# Reading a nanobody interface with YdaS, step by step

The starting design is a 121-residue nanobody (VHH) directed at YdaS, a Cro-superfamily DNA-binding transcriptional regulator from Pseudomonadota.

Target: MRLKEYLDTLPRGERKRLAQKLGVSLSYLCQMASGVAHISPLRSVQIEKATSGVVPRQHTRADWRELWPELSELDSGTPVTQVKEEP

Starting design: QVQLQESGGGVVGPGGSLRLACAFSGRTSSIYAMAWFRQTPGEERDFVAAINRRDGSTSYGDFVEGRFTITRDNAKNTVNLQMNFLKPEDTADYYCAAFSFDRGGHGTTYWGQGTQVTVSS

Modelled complex:
């Protein structure tokens, strides 16, 4: 999901809480979502983490292949990451 | 190319519990995250919970207040939502979503048909 799409699924108070989690103003979060504000590599990872992967870093930066070349294999069969299925 | 089927909805009294399940099939290898959303008539879909397919990290809407737990079973291609301490305001259609990459790194969102949860007051 893109950041703007994700924000559109959040109630008003929850958008502000996401901004607080990211250490930014709500206005700045909205500017990042609209493409007006730049999203740094660090903030791209923070957004992915705060959304549990719903907004992956590939959807926040066009140069993601240069920054994270290992992610280029997602469409050909994701490299195995150890995942706990249940307790 | 991905199909989603929700189940487990129903009618329950306040304080009750339900467990929703979502089975996804088709080309599932490109799915990077799964989520639950909910919708009441005349309102937008609200985010409920998400789980990262790779690291298993989770996030929840603030209204969940620790009452719901999202889990997954990658071997069975399922994602579940355990809902406890249900309130009348939790009454909604619950939708499973799967998020997938295309070859350009752009995302496609797949939706299920929804399963109704009704908490009688």

All structures and effects come from computational prediction, and none has been confirmed by experiment. Numbering is sequential along each chain rather than by an antibody scheme.

The binder's Y32, A33, N52, S59 and F99 gather around the target's S52–P56 loop. Framework residues F37 and F47 cover the target's N-terminal region, and binder D62 forms a salt bridge with target R17. Each step mutates the binder and is compared with the parent sequence, the best design so far.

## Step 1: H106N

H106, in CDR3, grazes target R2 and H59. True or false: H106N would impair recognition of the target?

Result: False; predicted recognition holds steady, and the parent sequence stays. Asparagine makes the same faint contacts, so this position probably contributes little.

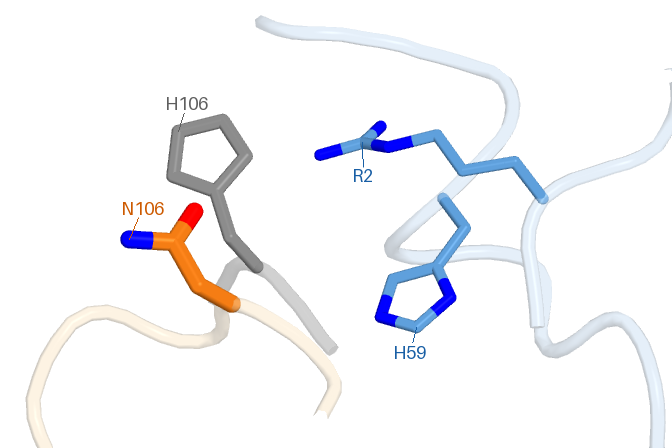
H106N near target R2 and H59, with the old side chain gray, the new one orange and target residues blue. Here and below, any dashes link polar atoms that lie close in one sampled model; the discussion ignores those that don't recur across predictions.

## Step 2: T108I+T109V

Neither CDR3 threonine has a lasting target contact. Were the binder to carry T108I+T109V, how would it fare?

Result: Likely far worse, so both are dropped. No reliable pose emerges. The contacts do not explain this, and neither mutation can be singled out.

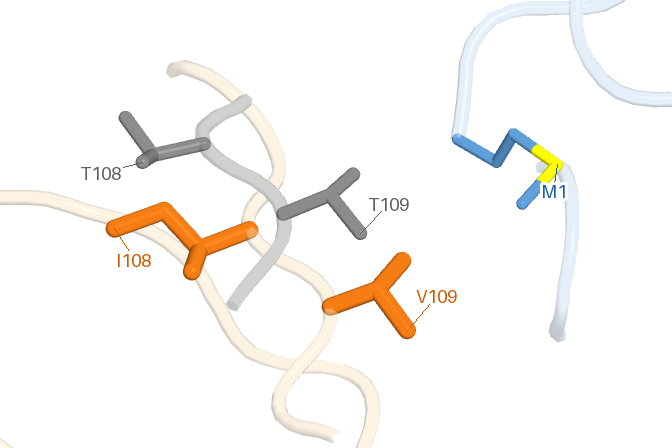
T108I+T109V with target M1.

## Step 3: A50P

A50, in CDR2, lightly brushes target T51, S52 and V54. How does binding shift, if at all, with A50P?

Result: Predicted binding hardly shifts, and alanine stays. Proline rests against target S52 and V54, and neighbors gain contacts with V54, but binder T58 loses its hydrogen bond to target S52. Gains and losses may cancel.

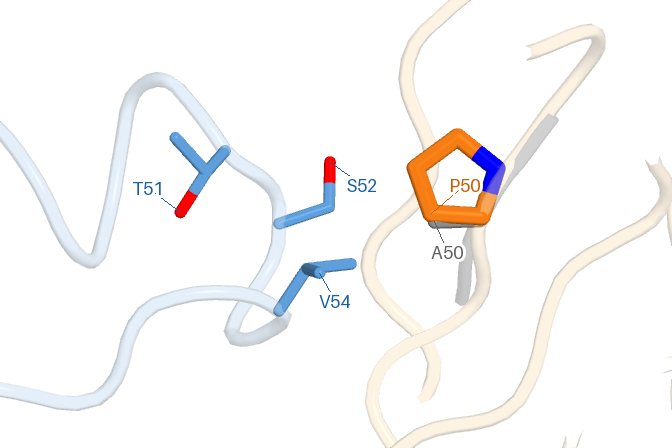
A50P with target T51, S52 and V54.

## Step 4: F99I

F99, in CDR3, lies against target M1 and V54. Is the F99I variant predicted to bind more strongly?

Result: Yes, it appears to, and F99I enters the parent sequence. Isoleucine contacts target V54 and P56, while binder T109 takes over M1 and binder R27 gains a salt bridge to target D75. A compact, branched side chain may fit this nonpolar patch better than a ring.

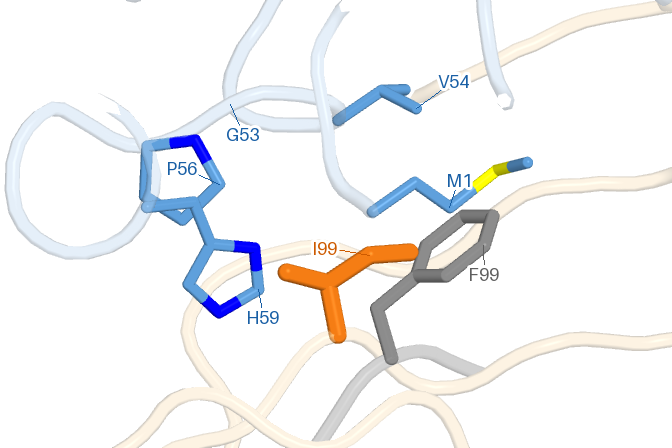
F99I with target M1, V54 and P56.

## Step 5: H106D

H106 now has no persistent target contact. Is the binder worse after H106D?

Result: No, predicted binding is about the same, and histidine stays. Aspartate forms a salt bridge with target R2, but binder G105 loses a hydrogen bond to target W64. An exposed ion pair may add little, since water competes for both charges.

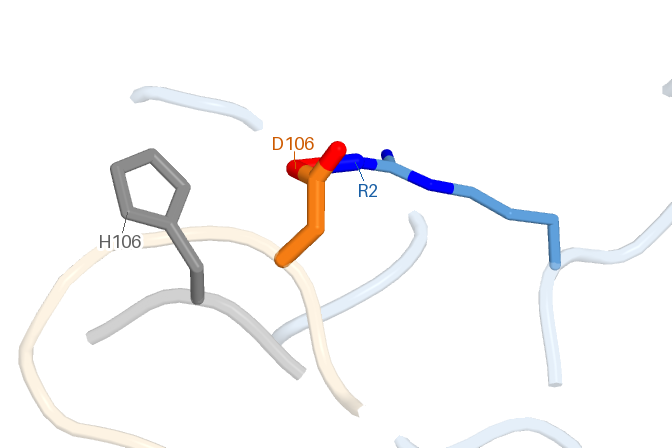
H106D with target R2.

## Step 6: A50N

A50 sits just within reach of target T51, S52 and V54. Is A50N worth synthesizing for tighter binding?

Result: No, it is predicted to bind far worse, finds no dependable pose and is discarded. Since proline is tolerated, the trouble may be burying a polar amide beside target V54.

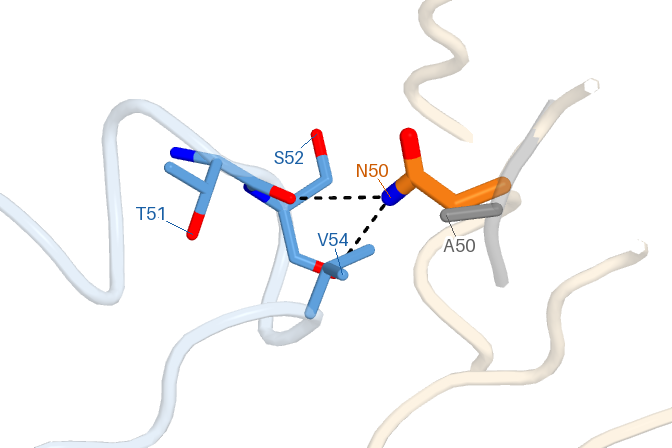
A50N with target T51, S52 and V54.

## Step 7: A33V

A33, in CDR1, rests on target G53. True or false: A33V would impair recognition?

Result: True; predicted recognition falls sharply, and alanine stays. The complex has no convincing pose. Glycine lets the binder approach the target backbone closely, probably leaving no room for valine's extra methyl groups.

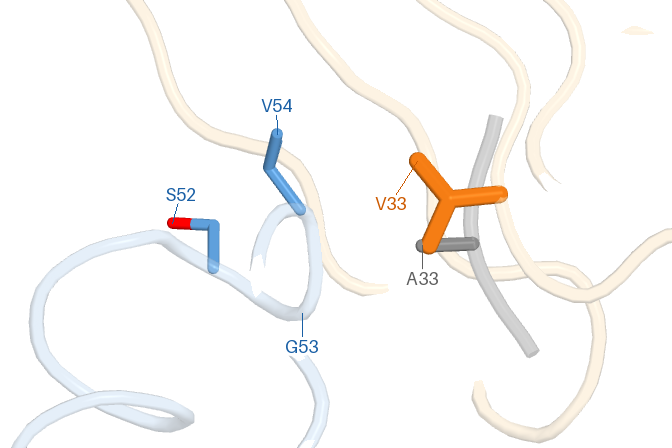
A33V with target S52, G53 and V54.

## Step 8: A33L+D102E

A33 meets target G53, while D102 in CDR3 skims target D75. How would a binder carrying A33L+D102E fare against the parent sequence?

Result: Likely far worse, with no reliable pose, so neither is kept. Crowding by leucine would agree with step 7, although D102E may contribute too.

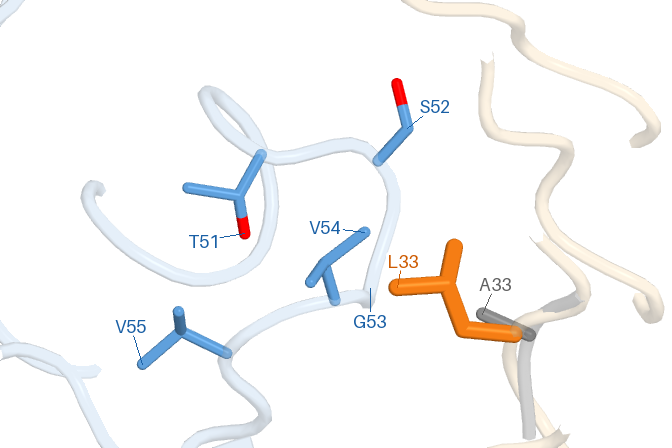
A33L laid onto the earlier design's pose, with target T51 through V55.

## Step 9: I99L

I99 contacts target V54 and P56. Which way, if any, does binding move with I99L?

Result: Predicted binding moves downward, and isoleucine stays. Leucine trades target P56 for M1, and the pose shifts. Binder Y32 gains other contacts but loses target E48, and binder R27 loses its salt bridge. These side chains are isomers, so shape probably matters beyond hydrophobicity.

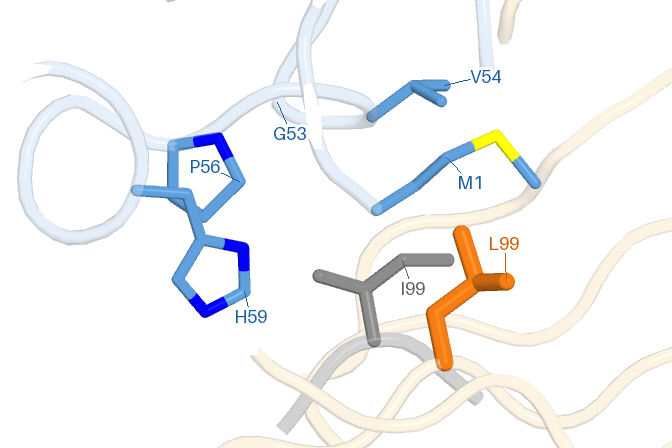
I99L with target M1, V54 and P56.

## Step 10: G26L+R53W

Neither G26 in CDR1 nor R53 in CDR2 holds a target contact. Is G26L+R53W predicted to bind more strongly?

Result: Yes, it appears stronger, and both join the parent sequence. L26 stays clear of the target, and W53 only grazes target V83. Binder Y32 and F101 gain packing on target Q58 and H59, respectively. The benefit may be indirect and cannot be assigned to either mutation.

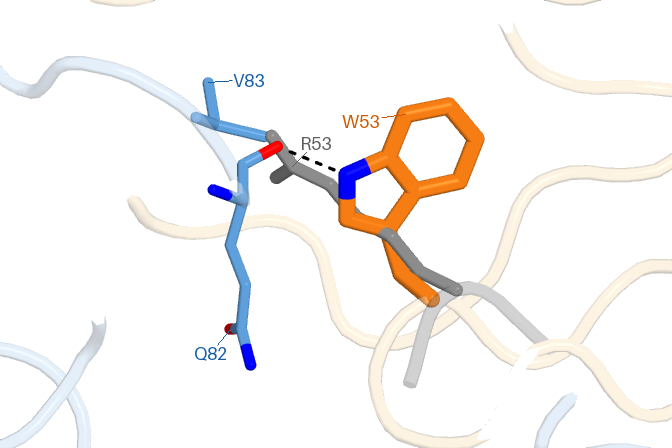
R53W with target Q82 and V83.

## Step 11: R27K+S59K

R27, in CDR1, now lacks a stable contact, while S59 in CDR2 hydrogen-bonds to target S52 through both backbone and side chain. Does R27K+S59K make a worse binder?

Result: Yes, far worse by prediction, and both are dropped. No credible pose remains. A long lysine may be unable to replace serine's close hydrogen bonding, but the two mutations are not tested separately.

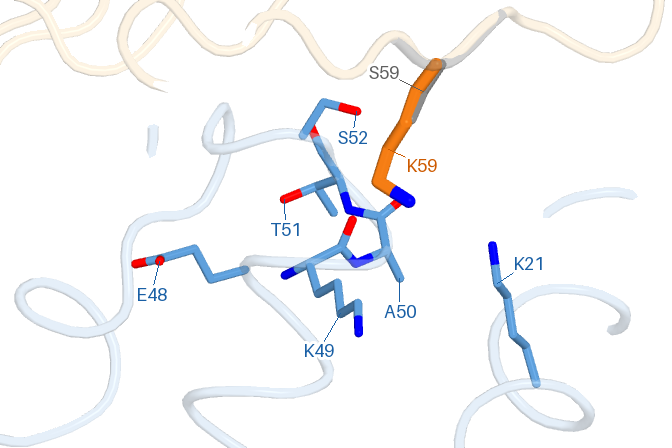
S59K laid onto the earlier design's pose, with target K21 and E48 through S52.

## Step 12: N52S

Binder N52, in CDR2, lies against target S52 and shares a backbone-to-backbone hydrogen bond with it. If the goal is tighter binding, is N52S worth making?

Result: Yes, predicted binding improves, and N52S is carried forward. The contacts are unchanged and do not explain the gain. Perhaps the smaller side chain lets the backbones meet more comfortably.

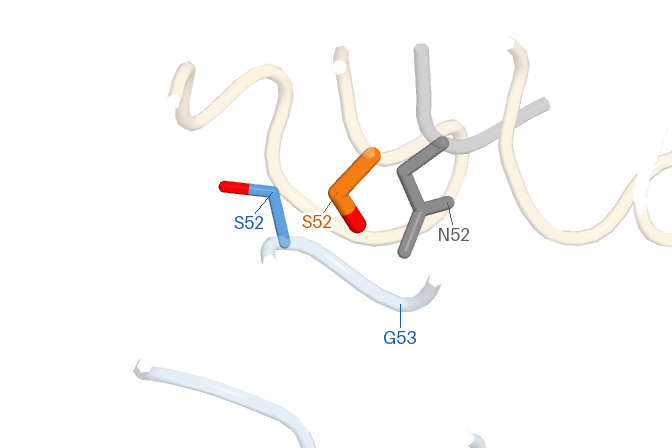
Binder N52S with target S52 and G53.

## Step 13: R103I

R103, in CDR3, now only brushes target S72. True or false: R103I would impair recognition?

Result: True; predicted recognition weakens, and arginine stays. Isoleucine grazes target R65, and binder D62 loses packing on target R17. The cause is unclear, though a hydrophobic residue may suit this polar edge poorly.

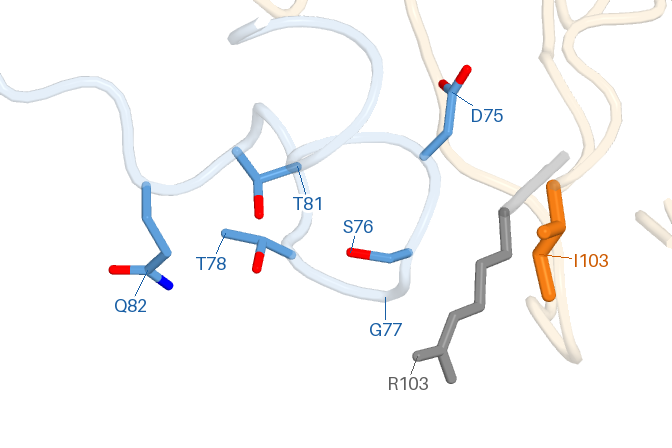
R103I with target D75 through T78, T81 and Q82.

## Step 14: S29R

S29, in CDR1, makes no regular target contact. Were the binder to carry S29R, how would it compare?

Result: Likely on par with the parent sequence, which is retained. Arginine finds no partner either, probably because the target is out of reach.

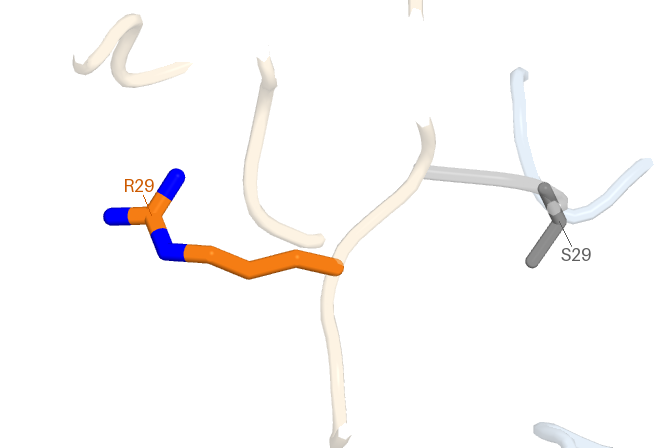
S29R with the old binder laid onto the new pose and no target residue close enough to draw.

## Step 15: A35F

A35, in CDR1, just reaches target V54. What happens to binding with A35F?

Result: Predicted binding drops steeply, and alanine stays. No trustworthy pose forms. The ring probably takes up space that the target loop needs.

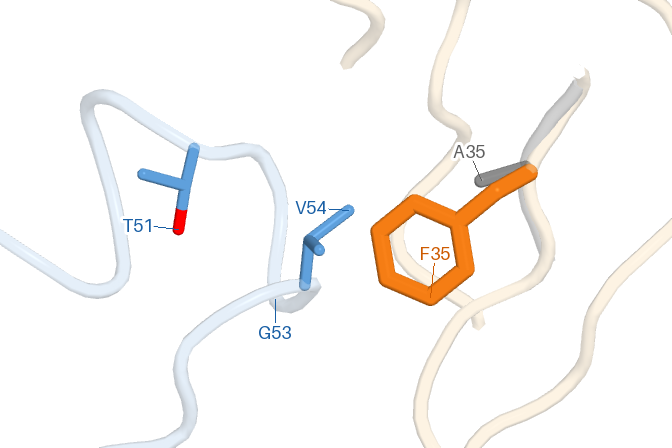
A35F laid onto the earlier design's pose, with target T51, G53 and V54.

## Step 16: I99F+R103H

I99 sits on target V54 and P56, and R103 skims target S72. Is I99F+R103H predicted to bind more strongly?

Result: No, it appears far weaker, and neither is kept. Phenylalanine swaps target P56 for M1, while H103 holds no contact. The pose shifts, costing binder Y32 its hydrogen bonds to target E48 and Q58. This echoes step 9, though R103H may share the responsibility.

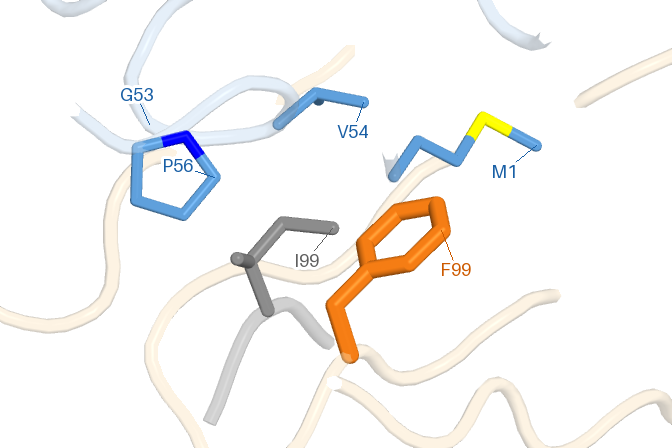
I99F with target M1, V54 and P56.

## Step 17: S52Y+R54Y

Binder S52 pairs its backbone with target S52, while binder R54, also in CDR2, lies near the like-charged target R57. Is the binder worse after S52Y+R54Y?

Result: Yes, predicted binding is far worse, with no reliable pose, and both are dropped. Tyrosine at 52 may obstruct the backbone pairing, outweighing any relief of repulsion, but neither mutation is isolated.

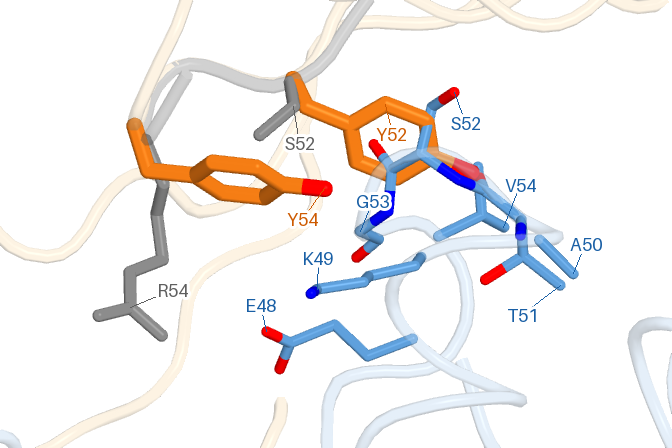
S52Y+R54Y laid onto the earlier design's pose, with target E48 through V54.

## What this target wants from a binder

The best design carries G26L+N52S+R53W+F99I. It is predicted to bind far better than the start, with moderate confidence in the modelled interface.

Final design: QVQLQESGGGVVGPGGSLRLACAFSLRTSSIYAMAWFRQTPGEERDFVAAISWRDGSTSYGDFVEGRFTITRDNAKNTVNLQMNFLKPEDTADYYCAAISFDRGGHGTTYWGQGTQVTVSS

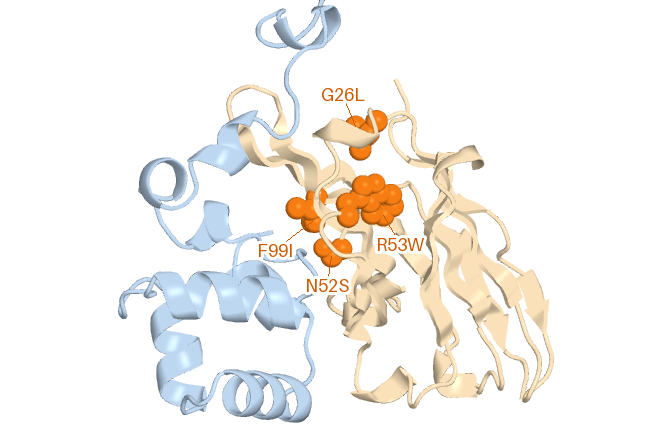
The final complex, with the target pale blue, the binder pale orange and side chains that differ from the start as orange spheres.

The predictions favor a close fit around the target's S52–P56 loop. On the binder, that means alanine at 33 against G53, alanine at 35, a compact nonpolar residue at 50, and serine at 52 and 59 for hydrogen bonding to target S52. At 99, isoleucine suits target V54 and P56 better than leucine or phenylalanine does. L26 and W53 are favored as a pair.

The surrounding contacts come from binder residues never mutated here. Y32 hydrogen-bonds to target E48 and Q58, and F101 covers target P56, Q58 and H59. F37 and F47 supply aromatic packing on the target's N-terminal region, and D62 pairs with target R17.

The predictions argue against bulk at binder positions 33 and 35, asparagine at 50, isoleucine at 103 and the T108I+T109V pair. Large residues at 52 and 59 also look risky, though they are seen only in double mutants. Added charges at 29 and 106 bring no predicted gain.